Designing an antibody against a Costars domain-containing protein

We start with an antibody Fv, a pair of heavy-chain and light-chain variable domains, sitting mainly over one loop of a Costars domain-containing protein from Sar. Every structure and every effect on binding described here comes from computation, not from experiment.

The target: MQDKINDEIEELKKDIQRLGKKNTLGKFSVPFGQLFDDEKAQQYYEALVGTLKAAKKQGVVDFQGQILLKGQHDKIEIILNQE

The starting design: VH: DVQLQESGPSLVKPSQTLSLTCSVTGDSIGNDTSSWIRKFPGNRLEYMGYVAEDGNTFYNPSLKSRISITRDTSKNQYYLDLNSVTTEDTATYYCANNVTDYWGQGTLVTVSA VL: DIVLTQSPATLSVTPGNSVSLSCRASQSVEGLLHWYQQKSHESPRLLIKFASELQSGIPSRFSGSGSGTDFTLSINSVETEDFGMYFCQQDYDELLTFGGGTKLEIK

In silico complex, binder last:
Amino acid sequence: MQDKINDEIEELKKDIQRLGKKNTLGKFSVPFGQLFDDEKAQQYYEALVGTLKAAKKQGVVDFQGQILLKGQHDKIEIILNQE
Amino acid sequence: DVQLQESGPSLVKPSQTLSLTCSVTGDSIGNDTSSWIRKFPGNRLEYMGYVAEDGNTFYNPSLKSRISITRDTSKNQYYLDLNSVTTEDTATYYCANNVTDYWGQGTLVTVSA
Amino acid sequence: DIVLTQSPATLSVTPGNSVSLSCRASQSVEGLLHWYQQKSHESPRLLIKFASELQSGIPSRFSGSGSGTDFTLSINSVETEDFGMYFCQQDYDELLTFGGGTKLEIK
Repeated sequence: MQDKINDEIEELKKDIQRLGKKNTLGKFSVPFGQLFDDEKAQQYYEALVGTLKAAKKQGVVDFQGQILLKGQHDKIEIILNQE
Repeated sequence: DVQLQESGPSLVKPSQTLSLTCSVTGDSIGNDTSSWIRKFPGNRLEYMGYVAEDGNTFYNPSLKSRISITRDTSKNQYYLDLNSVTTEDTATYYCANNVTDYWGQGTLVTVSA
Repeated sequence: DIVLTQSPATLSVTPGNSVSLSCRASQSVEGLLHWYQQKSHESPRLLIKFASELQSGIPSRFSGSGSGTDFTLSINSVETEDFGMYFCQQDYDELLTFGGGTKLEIK
């Protein structure tokens, strides 16, 4: 179970780089809604928001707030801190 | 256009379960976060909880084990069950989609003996 | 719980005048503060997301500002259809909360 979450976090790094663009600080960043709606991401992640929260807790990503809710939070940027 | 409509009883007796249905048209609930909110007399709004696109739920701790939010994506409906109601649960109940971006018309539920 | 305190509770205004409504959060909600209007016998309508993003279909006389703990909704040249309740709402954490509301009424 824990190893699956860590595998998803490693794949998340790849997906953010694939879908996102570098911001003014040179870090890859992608809107949450874009990541969520991506067809490959939908097929791979069992619970994407859970993976994103775990990745934030580990310092791998950052984003505003403490929860990501599909719809209202679609434009919140997911920032990749650790490639 | 997304439209939401609450349906269910307008009168419920104390200690019973309040059960409401939200029917959604114009979009699929499986791609979104579906919410229930209530407004008490005196205009206080309380977020009750959600069912997320992946089926995970969150419930307001003030409602604890009394609340259940479920859905049926094949019917494009989601549901509220609130157990053991009292007169303090008298409120207008709203369903909302895209978390709280789009609201139904609301349905007044009175809890009275 | 994150408490949102709105002031004033009631604001009486003559149409054509401008007003500002305040929402203060008990802790930082960053930019995750949204504004709703609720007219009599209607459901709430989303006006502004993320403190300052005016939603499609909302008149440009509405604007929002602030971040962290202090937020303002401004209405330039209030019109008669603007009277009603205004609520702020945060979704910084899983327990979404609303402010107590400001009633905008005709003077």

Numbering runs sequentially along each chain, without an antibody numbering scheme. The target loop stretches from Gln64 to Ile76. The light chain covers both of its ends, while the heavy chain rests on target Leu69 and Gly71 and reaches Phe36 in a target helix. Both chains meet at target Gln72. Each trial modifies the best design so far, which we call the baseline.

The first trial is light-chain F50L+L96R. Phe50, in CDR-L2, lies against target Ile76, and Leu96, in CDR-L3, grazes target Leu69. With this pair, predicted binding comes out much weaker than for the baseline. No reliable pose emerges. Losing an aromatic face or putting a charge beside a leucine could each be costly, but we cannot separate the two.

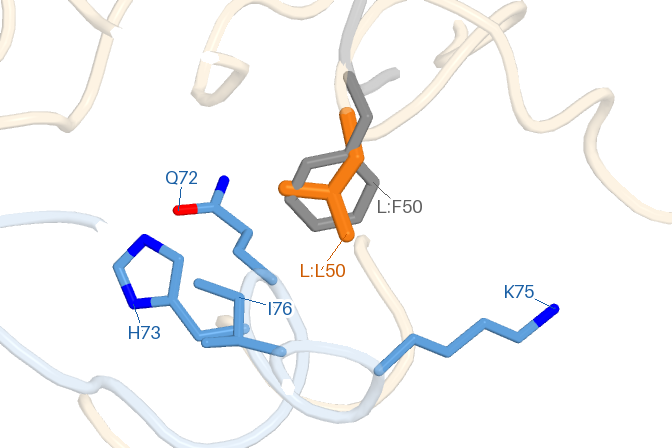
Light-chain F50L near target Gln72, His73, Lys75 and Ile76, with the old side chain gray, the new one orange and the target's residues blue. Here and below, any dashes link polar atoms that lie close in one sampled model; the text goes by what most predictions agree on, which may be fewer bonds.

Next comes light-chain Y92K. This CDR-L3 tyrosine covers target Gly65 and Gln66, and its backbone hydrogen-bonds to that of Gln66. In terms of predicted binding, the replacement is a step backward. Lysine keeps the backbone bond but loses the packing, and light-chain Asp91 loses its backbone bond to target His73. A flat ring probably covers the exposed backbone around a glycine better than a flexible, charged chain does.

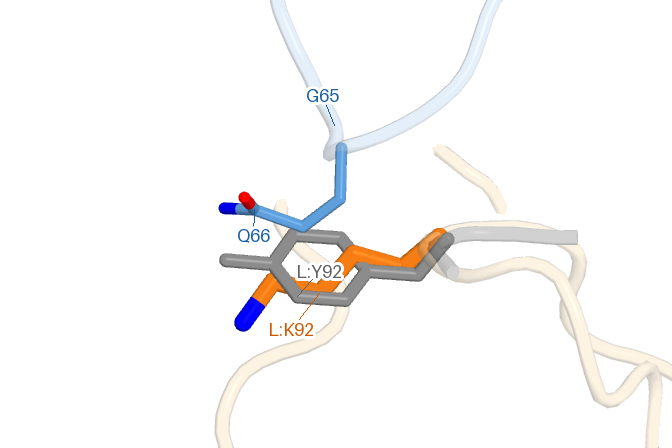
Light-chain Y92K beside target Gly65 and Gln66.

Now take heavy-chain D32S + light-chain D91T. Asp32, in CDR-H1, only brushes target Lys70 and Gly71, while Asp91, in CDR-L3, hydrogen-bonds to target Gln72 and His73. If these replacements are made, binding is predicted to be better, so both enter the baseline. Thr91 keeps those bonds and adds packing against Gln72, and heavy-chain Thr33 gains a backbone bond to target Lys70, although some contacts elsewhere disappear. Threonine may suit this spot by offering a hydroxyl and a methyl without burying a charge, but either replacement could be responsible.

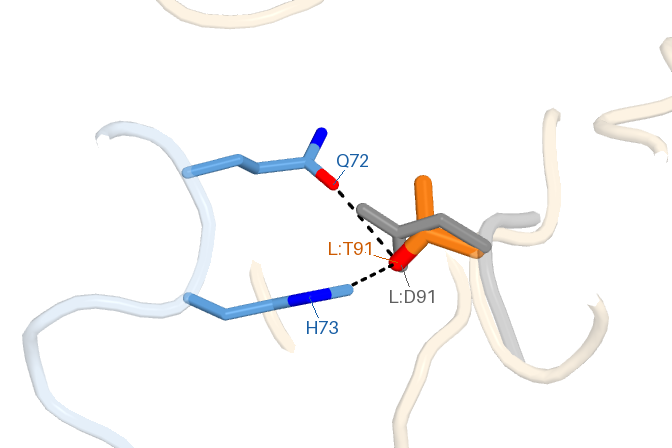
Light-chain D91T beside target Gln72 and His73.

The fourth trial is heavy-chain Y50H + light-chain Y92N. Tyr50, in CDR-H2, leans on target Leu69, and Tyr92 covers target Gly65 and Gln66. In the prediction, this variant seems to bind far less strongly than the baseline. It cannot be placed with confidence, perhaps because smaller polar side chains thin out the packing at both sites.

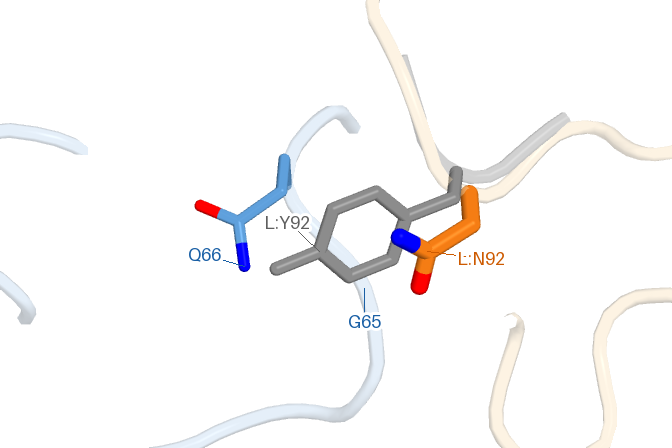
Light-chain Y92N with target Gly65 and Gln66.

Consider heavy-chain D101P + light-chain L32H. Asp101, in CDR-H3, just reaches target Gln72, and Leu32, in CDR-L1, nestles against target Gln64 and Ile76. Due to this pair, the modelled interaction is badly undermined. Without a dependable structure, we can only suggest that proline distorts CDR-H3, or that histidine is a poor neighbour for the hydrophobic isoleucine.

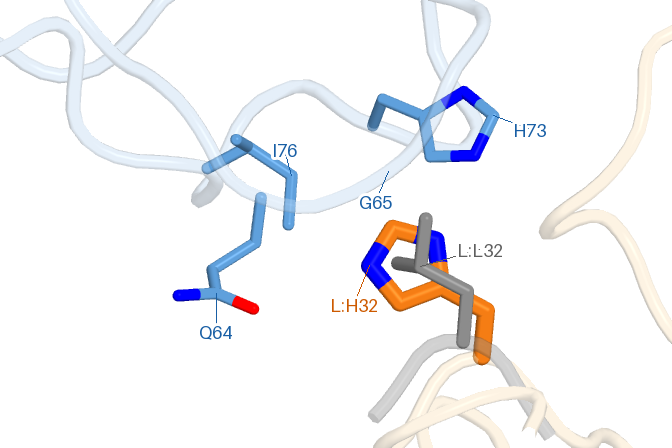
Light-chain L32H among target Gln64, Gly65, His73 and Ile76.

Heavy-chain Y50N changes only the tyrosine that leans on target Leu69. Of the two designs, the better predicted binder is the baseline. Asparagine scarcely reaches Leu69, and light-chain Lys49 loses its bond to the backbone of target Gln72. The leucine appears to need a broad surface, which a short amide cannot supply.

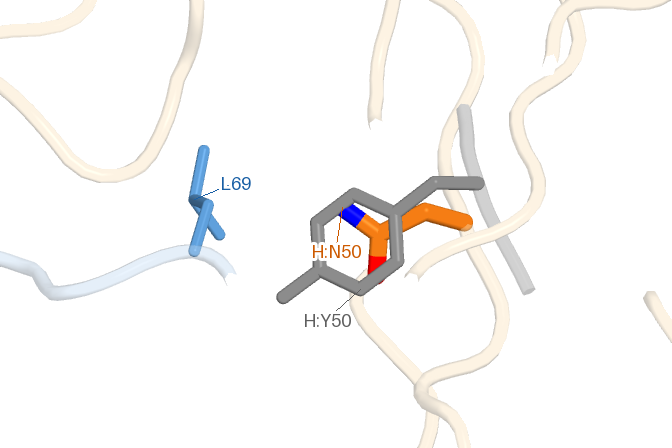
Heavy-chain Y50N beside target Leu69.

The seventh trial is heavy-chain Y50F + light-chain E30P. Tyr50 contacts target Leu69, while Glu30, in CDR-L1, lies along target Gln64 and hydrogen-bonds to the backbone of Gly65. With these replacements, computed binding comes out much weaker than for the baseline. The pose is uncertain. Proline cannot make the glutamate's bond and may bend the loop, though the missing tyrosine hydroxyl could matter too.

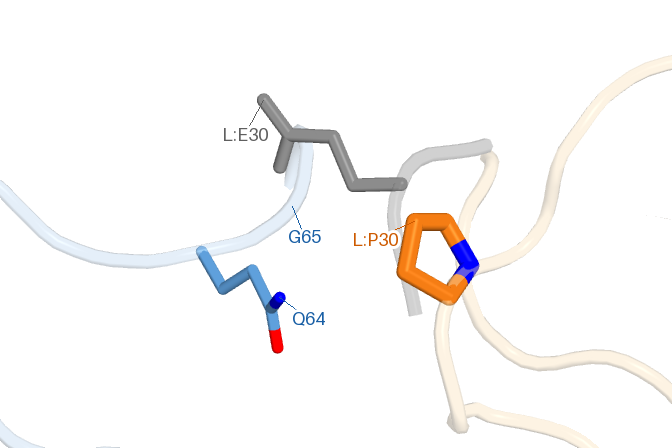
Light-chain E30P beside target Gln64 and Gly65.

Light-chain L32Q+Y92M replaces the leucine against target Gln64 and Ile76 and the tyrosine over target Gly65 and Gln66. For predicted binding, this is a large step backward. Gln32 makes new hydrogen bonds to target Gln64 and His73 but lets go of Ile76, and Met92 shifts its packing toward Gln64. Bonds to the target backbone at Gly65, Lys70 and Gln72 also vanish. The new polar contacts apparently do not repay those losses.

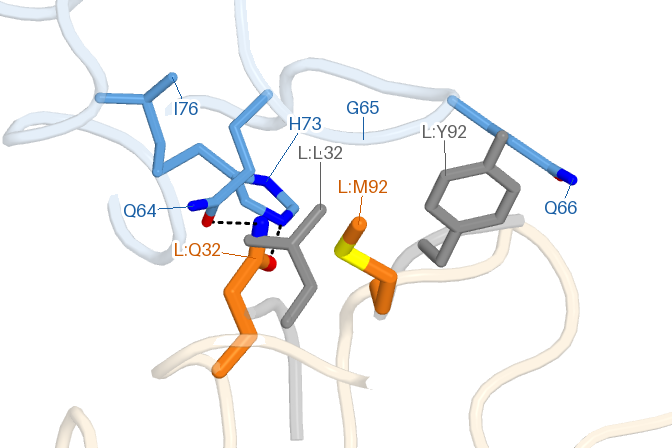
Light-chain L32Q+Y92M among target Gln64, Gly65, Gln66, His73 and Ile76.

Next is heavy-chain A52S + light-chain E30Y. Ala52, in CDR-H2, has no lasting contact with the target, whereas Glu30 holds target Gln64 and Gly65. If both are replaced, binding is expected to be far poorer. No trustworthy arrangement is found. Losing the glutamate's bond to the target backbone is a plausible cause, as with proline, but the serine cannot be ruled out.

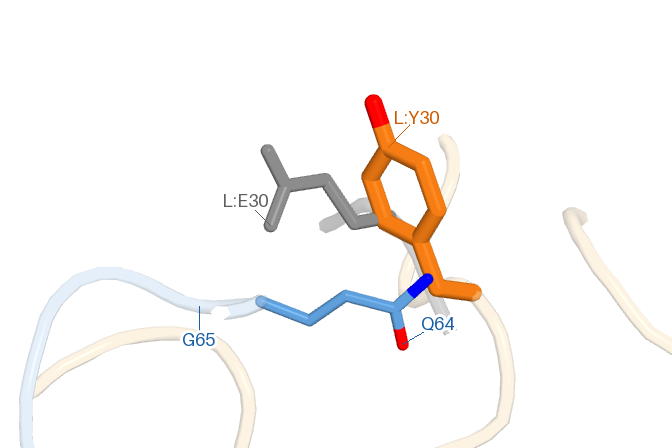
Light-chain E30Y with target Gln64 and Gly65.

The tenth trial is heavy-chain E53L + light-chain Y92M. Glu53, in CDR-H2, rests on target Phe36, and Tyr92 on target Gly65 and Gln66. As modelled, the variant seems to bind much less strongly than the baseline. Leucine might look a natural partner for phenylalanine, but this variant also gives up the tyrosine ring, and there are no reliable contacts to settle the cause.

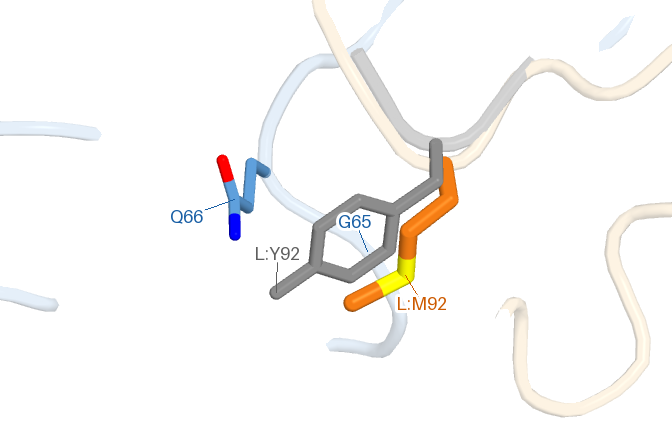
Light-chain Y92M beside target Gly65 and Gln66.

Light-chain G31T adds a side chain in CDR-L1, where glycine only skims target Gln64. Due to this replacement, the predicted interaction is reinforced, and we carry it forward. Thr31 hydrogen-bonds to Gln64 through both backbone and side chain and presses against it, while light-chain Glu94 regains its original contact with target Ile67. A small hydroxyl-bearing residue seems well matched to the glutamine's amide.

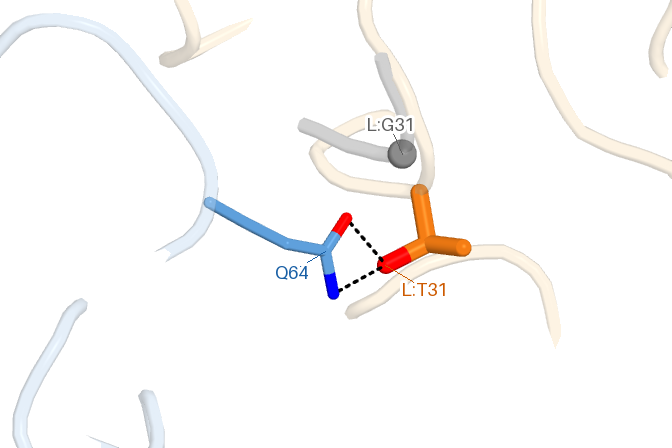
Light-chain G31T beside target Gln64.

Light-chain T31L+Y92T then replaces that threonine on target Gln64, along with the tyrosine over target Gly65 and Gln66. Between baseline and variant, the better predicted binder is the baseline, by a wide margin. Leu31 hardly meets Gln64, and Thr92 retains only the backbone bond to Gln66. Leucine's lack of a hydroxyl and the missing ring probably both contribute.

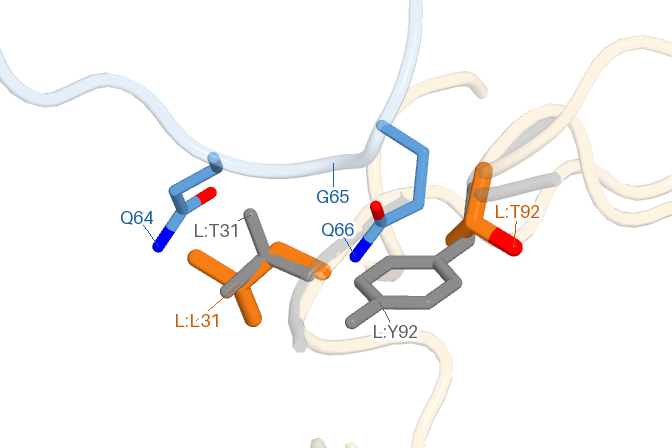
Light-chain T31L+Y92T with target Gln64, Gly65 and Gln66.

Now consider heavy-chain Y50S + light-chain E53D. Tyr50 sits against target Leu69, and this Glu53, in CDR-L2, forms a salt bridge with target Lys75. With both shortened, predicted binding comes out weaker than for the baseline. Neither new residue keeps a steady hold on the target. Aspartate has the same charge as glutamate, so the salt bridge seems to depend on reach as well.

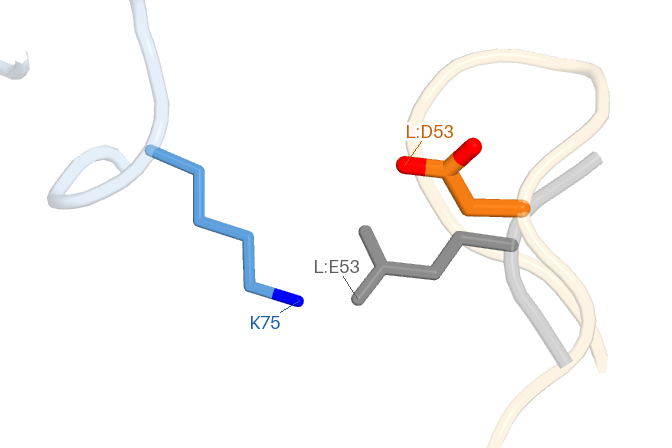
Light-chain E53D near target Lys75.

The fourteenth trial is heavy-chain T33V + light-chain Y92V. Thr33, in CDR-H1, bonds to the backbone of target Lys70 through its own backbone and its hydroxyl, and Tyr92 covers target Gly65 and Gln66. In terms of computed binding, the pair is a step backward. Val33 trades those bonds for packing against target Leu69, while Val92 holds Gln66 but leaves Gly65. Valine is nearly threonine's shape, which suggests that the hydroxyl helps secure Lys70.

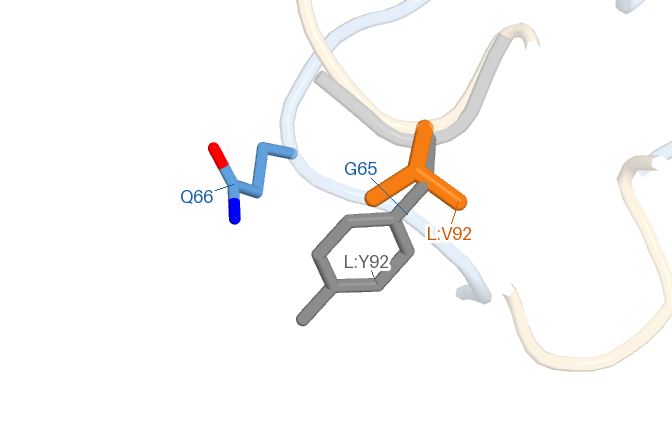
Light-chain Y92V beside target Gly65 and Gln66.

Heavy-chain S32L + light-chain Y92H changes a serine at the edge of target Lys70 and Gly71, together with the same tyrosine. If this pair is introduced, binding is expected to be poorer. His92 preserves the tyrosine's contacts, as a flat ring might. Leu32, however, makes no stable contact, and neighbouring heavy-chain Thr33 loses its backbone-to-backbone bond with Lys70. The leucine may disturb CDR-H1, though histidine could carry a cost of its own.

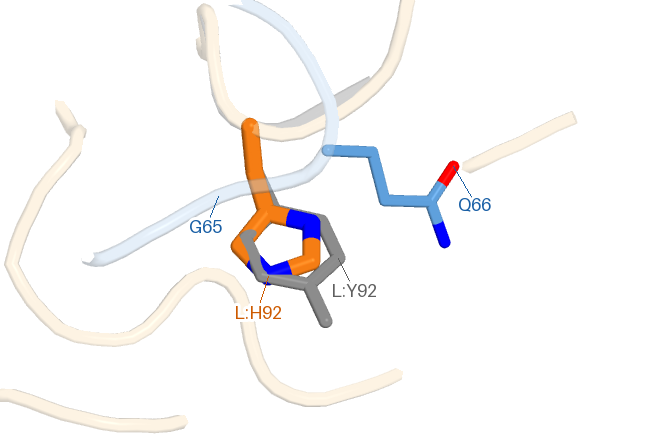
Light-chain Y92H with target Gly65 and Gln66.

Light-chain T31K+L32F alters adjacent residues that both touch target Gln64, with Leu32 also meeting target Ile76. By prediction, this variant seems to bind far less strongly than the baseline. Lys31 loses hold of Gln64. Phe32 spreads over target Gln64, Gly65, His73 and Ile76, while light-chain Phe50 moves off Ile76 toward Gln72 and His73. The larger ring may crowd its neighbour, and its extra contacts apparently cannot make up for the threonine's bonds.

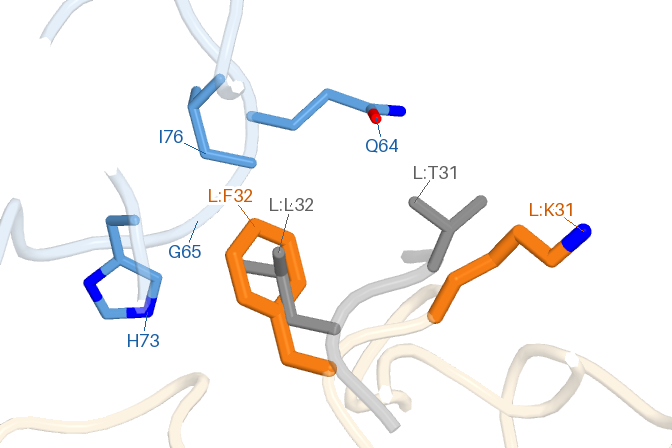
Light-chain T31K+L32F among target Gln64, Gly65, His73 and Ile76.

Next comes heavy-chain N98S + light-chain D93N. Asn98, in CDR-H3, rests on target Gly71, and Asp93, in CDR-L3, now only brushes target Gln66 and Ile67. Due to these replacements, the modelled interaction is reinforced, and both join the baseline. Ser98 stays on Gly71 and adds a backbone-to-backbone bond with target Gln72, against which heavy-chain Asp101 now packs. Asn93 settles onto Gln66. The smaller serine may let its loop approach, and a neutral amide may suit the glutamine, but neither is tested alone.

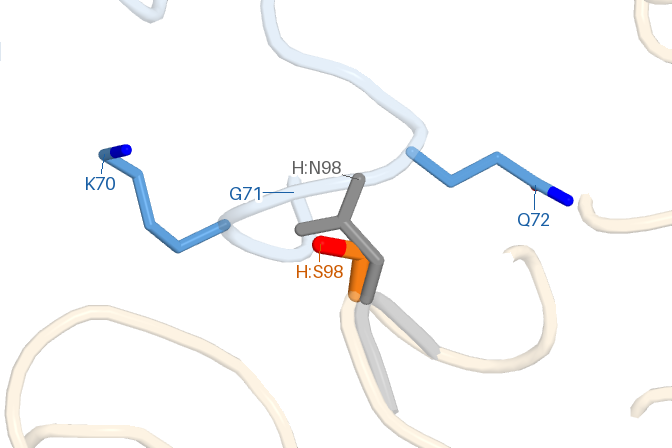
Heavy-chain N98S near target Lys70, Gly71 and Gln72.

Heavy-chain N31D+T33R takes us back to CDR-H1, where Asn31 grazes target Lys70 and Thr33 bonds to that lysine's backbone. Of the two designs, the better predicted binder is the baseline, by far. Asp31 finds no steady partner despite the nearby positive charge. Arg33 lies against target Leu69 without the Lys70 bonds, and contacts with target Gly71 and Gln72 are lost nearby. Arginine is probably too bulky for this close approach.

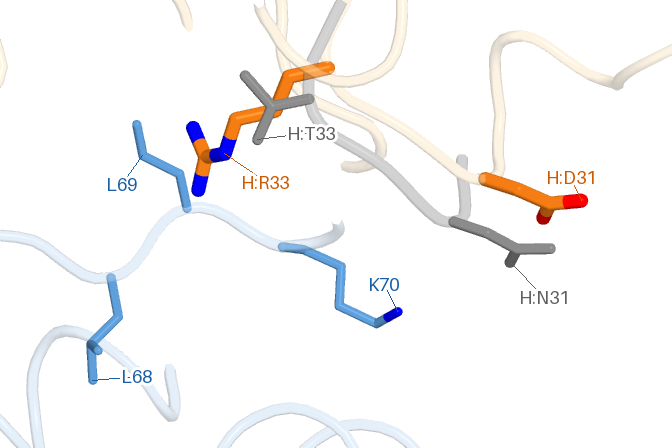
Heavy-chain N31D+T33R near target Leu68, Leu69 and Lys70.

The best design overall therefore carries heavy-chain D32S+N98S and light-chain G31T+D91T+D93N. It is predicted to bind far better than the starting design, and its interface is modelled with confidence.

Its sequence: VH: DVQLQESGPSLVKPSQTLSLTCSVTGDSIGNSTSSWIRKFPGNRLEYMGYVAEDGNTFYNPSLKSRISITRDTSKNQYYLDLNSVTTEDTATYYCANSVTDYWGQGTLVTVSA VL: DIVLTQSPATLSVTPGNSVSLSCRASQSVETLLHWYQQKSHESPRLLIKFASELQSGIPSRFSGSGSGTDFTLSINSVETEDFGMYFCQQTYNELLTFGGGTKLEIK

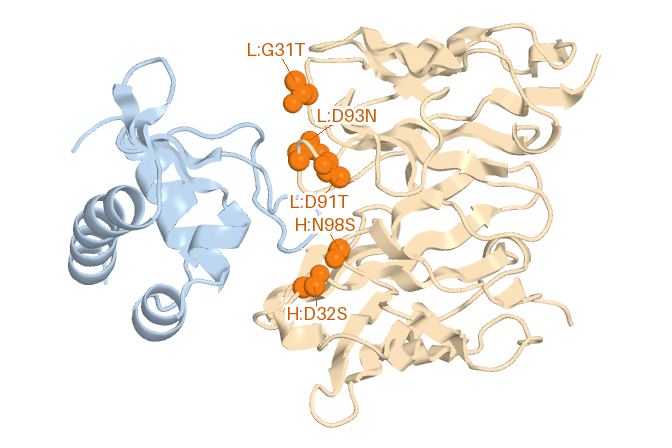
The whole final complex, with the target pale blue, the antibody pale orange and the side chains that differ from the start as orange spheres.

So what does this target want? The predictions favor small, neutral, polar residues close to its loop: light-chain Thr31 at target Gln64, light-chain Thr91 at target Gln72 and His73, and heavy-chain Thr33 and Ser98 along the target backbone from Lys70 to Gln72. Heavy-chain Ser32 and light-chain Asn93 fit that pattern, although only Thr31 shows its benefit in isolation.

Around these, the predictions favor keeping broad rings, with light-chain Tyr92 over target Gly65 and Gln66 and heavy-chain Tyr50 on target Leu69. Paired replacements suggest, less firmly, keeping hydrophobic light-chain Leu32 and Phe50 on target Ile76, and the long light-chain Glu30 and Glu53 reaching target Gly65 and Lys75. They argue against shrinking the rings, putting proline in the contact loops, or placing bulky side chains where small ones hydrogen-bond to the target, even when new contacts appear in exchange.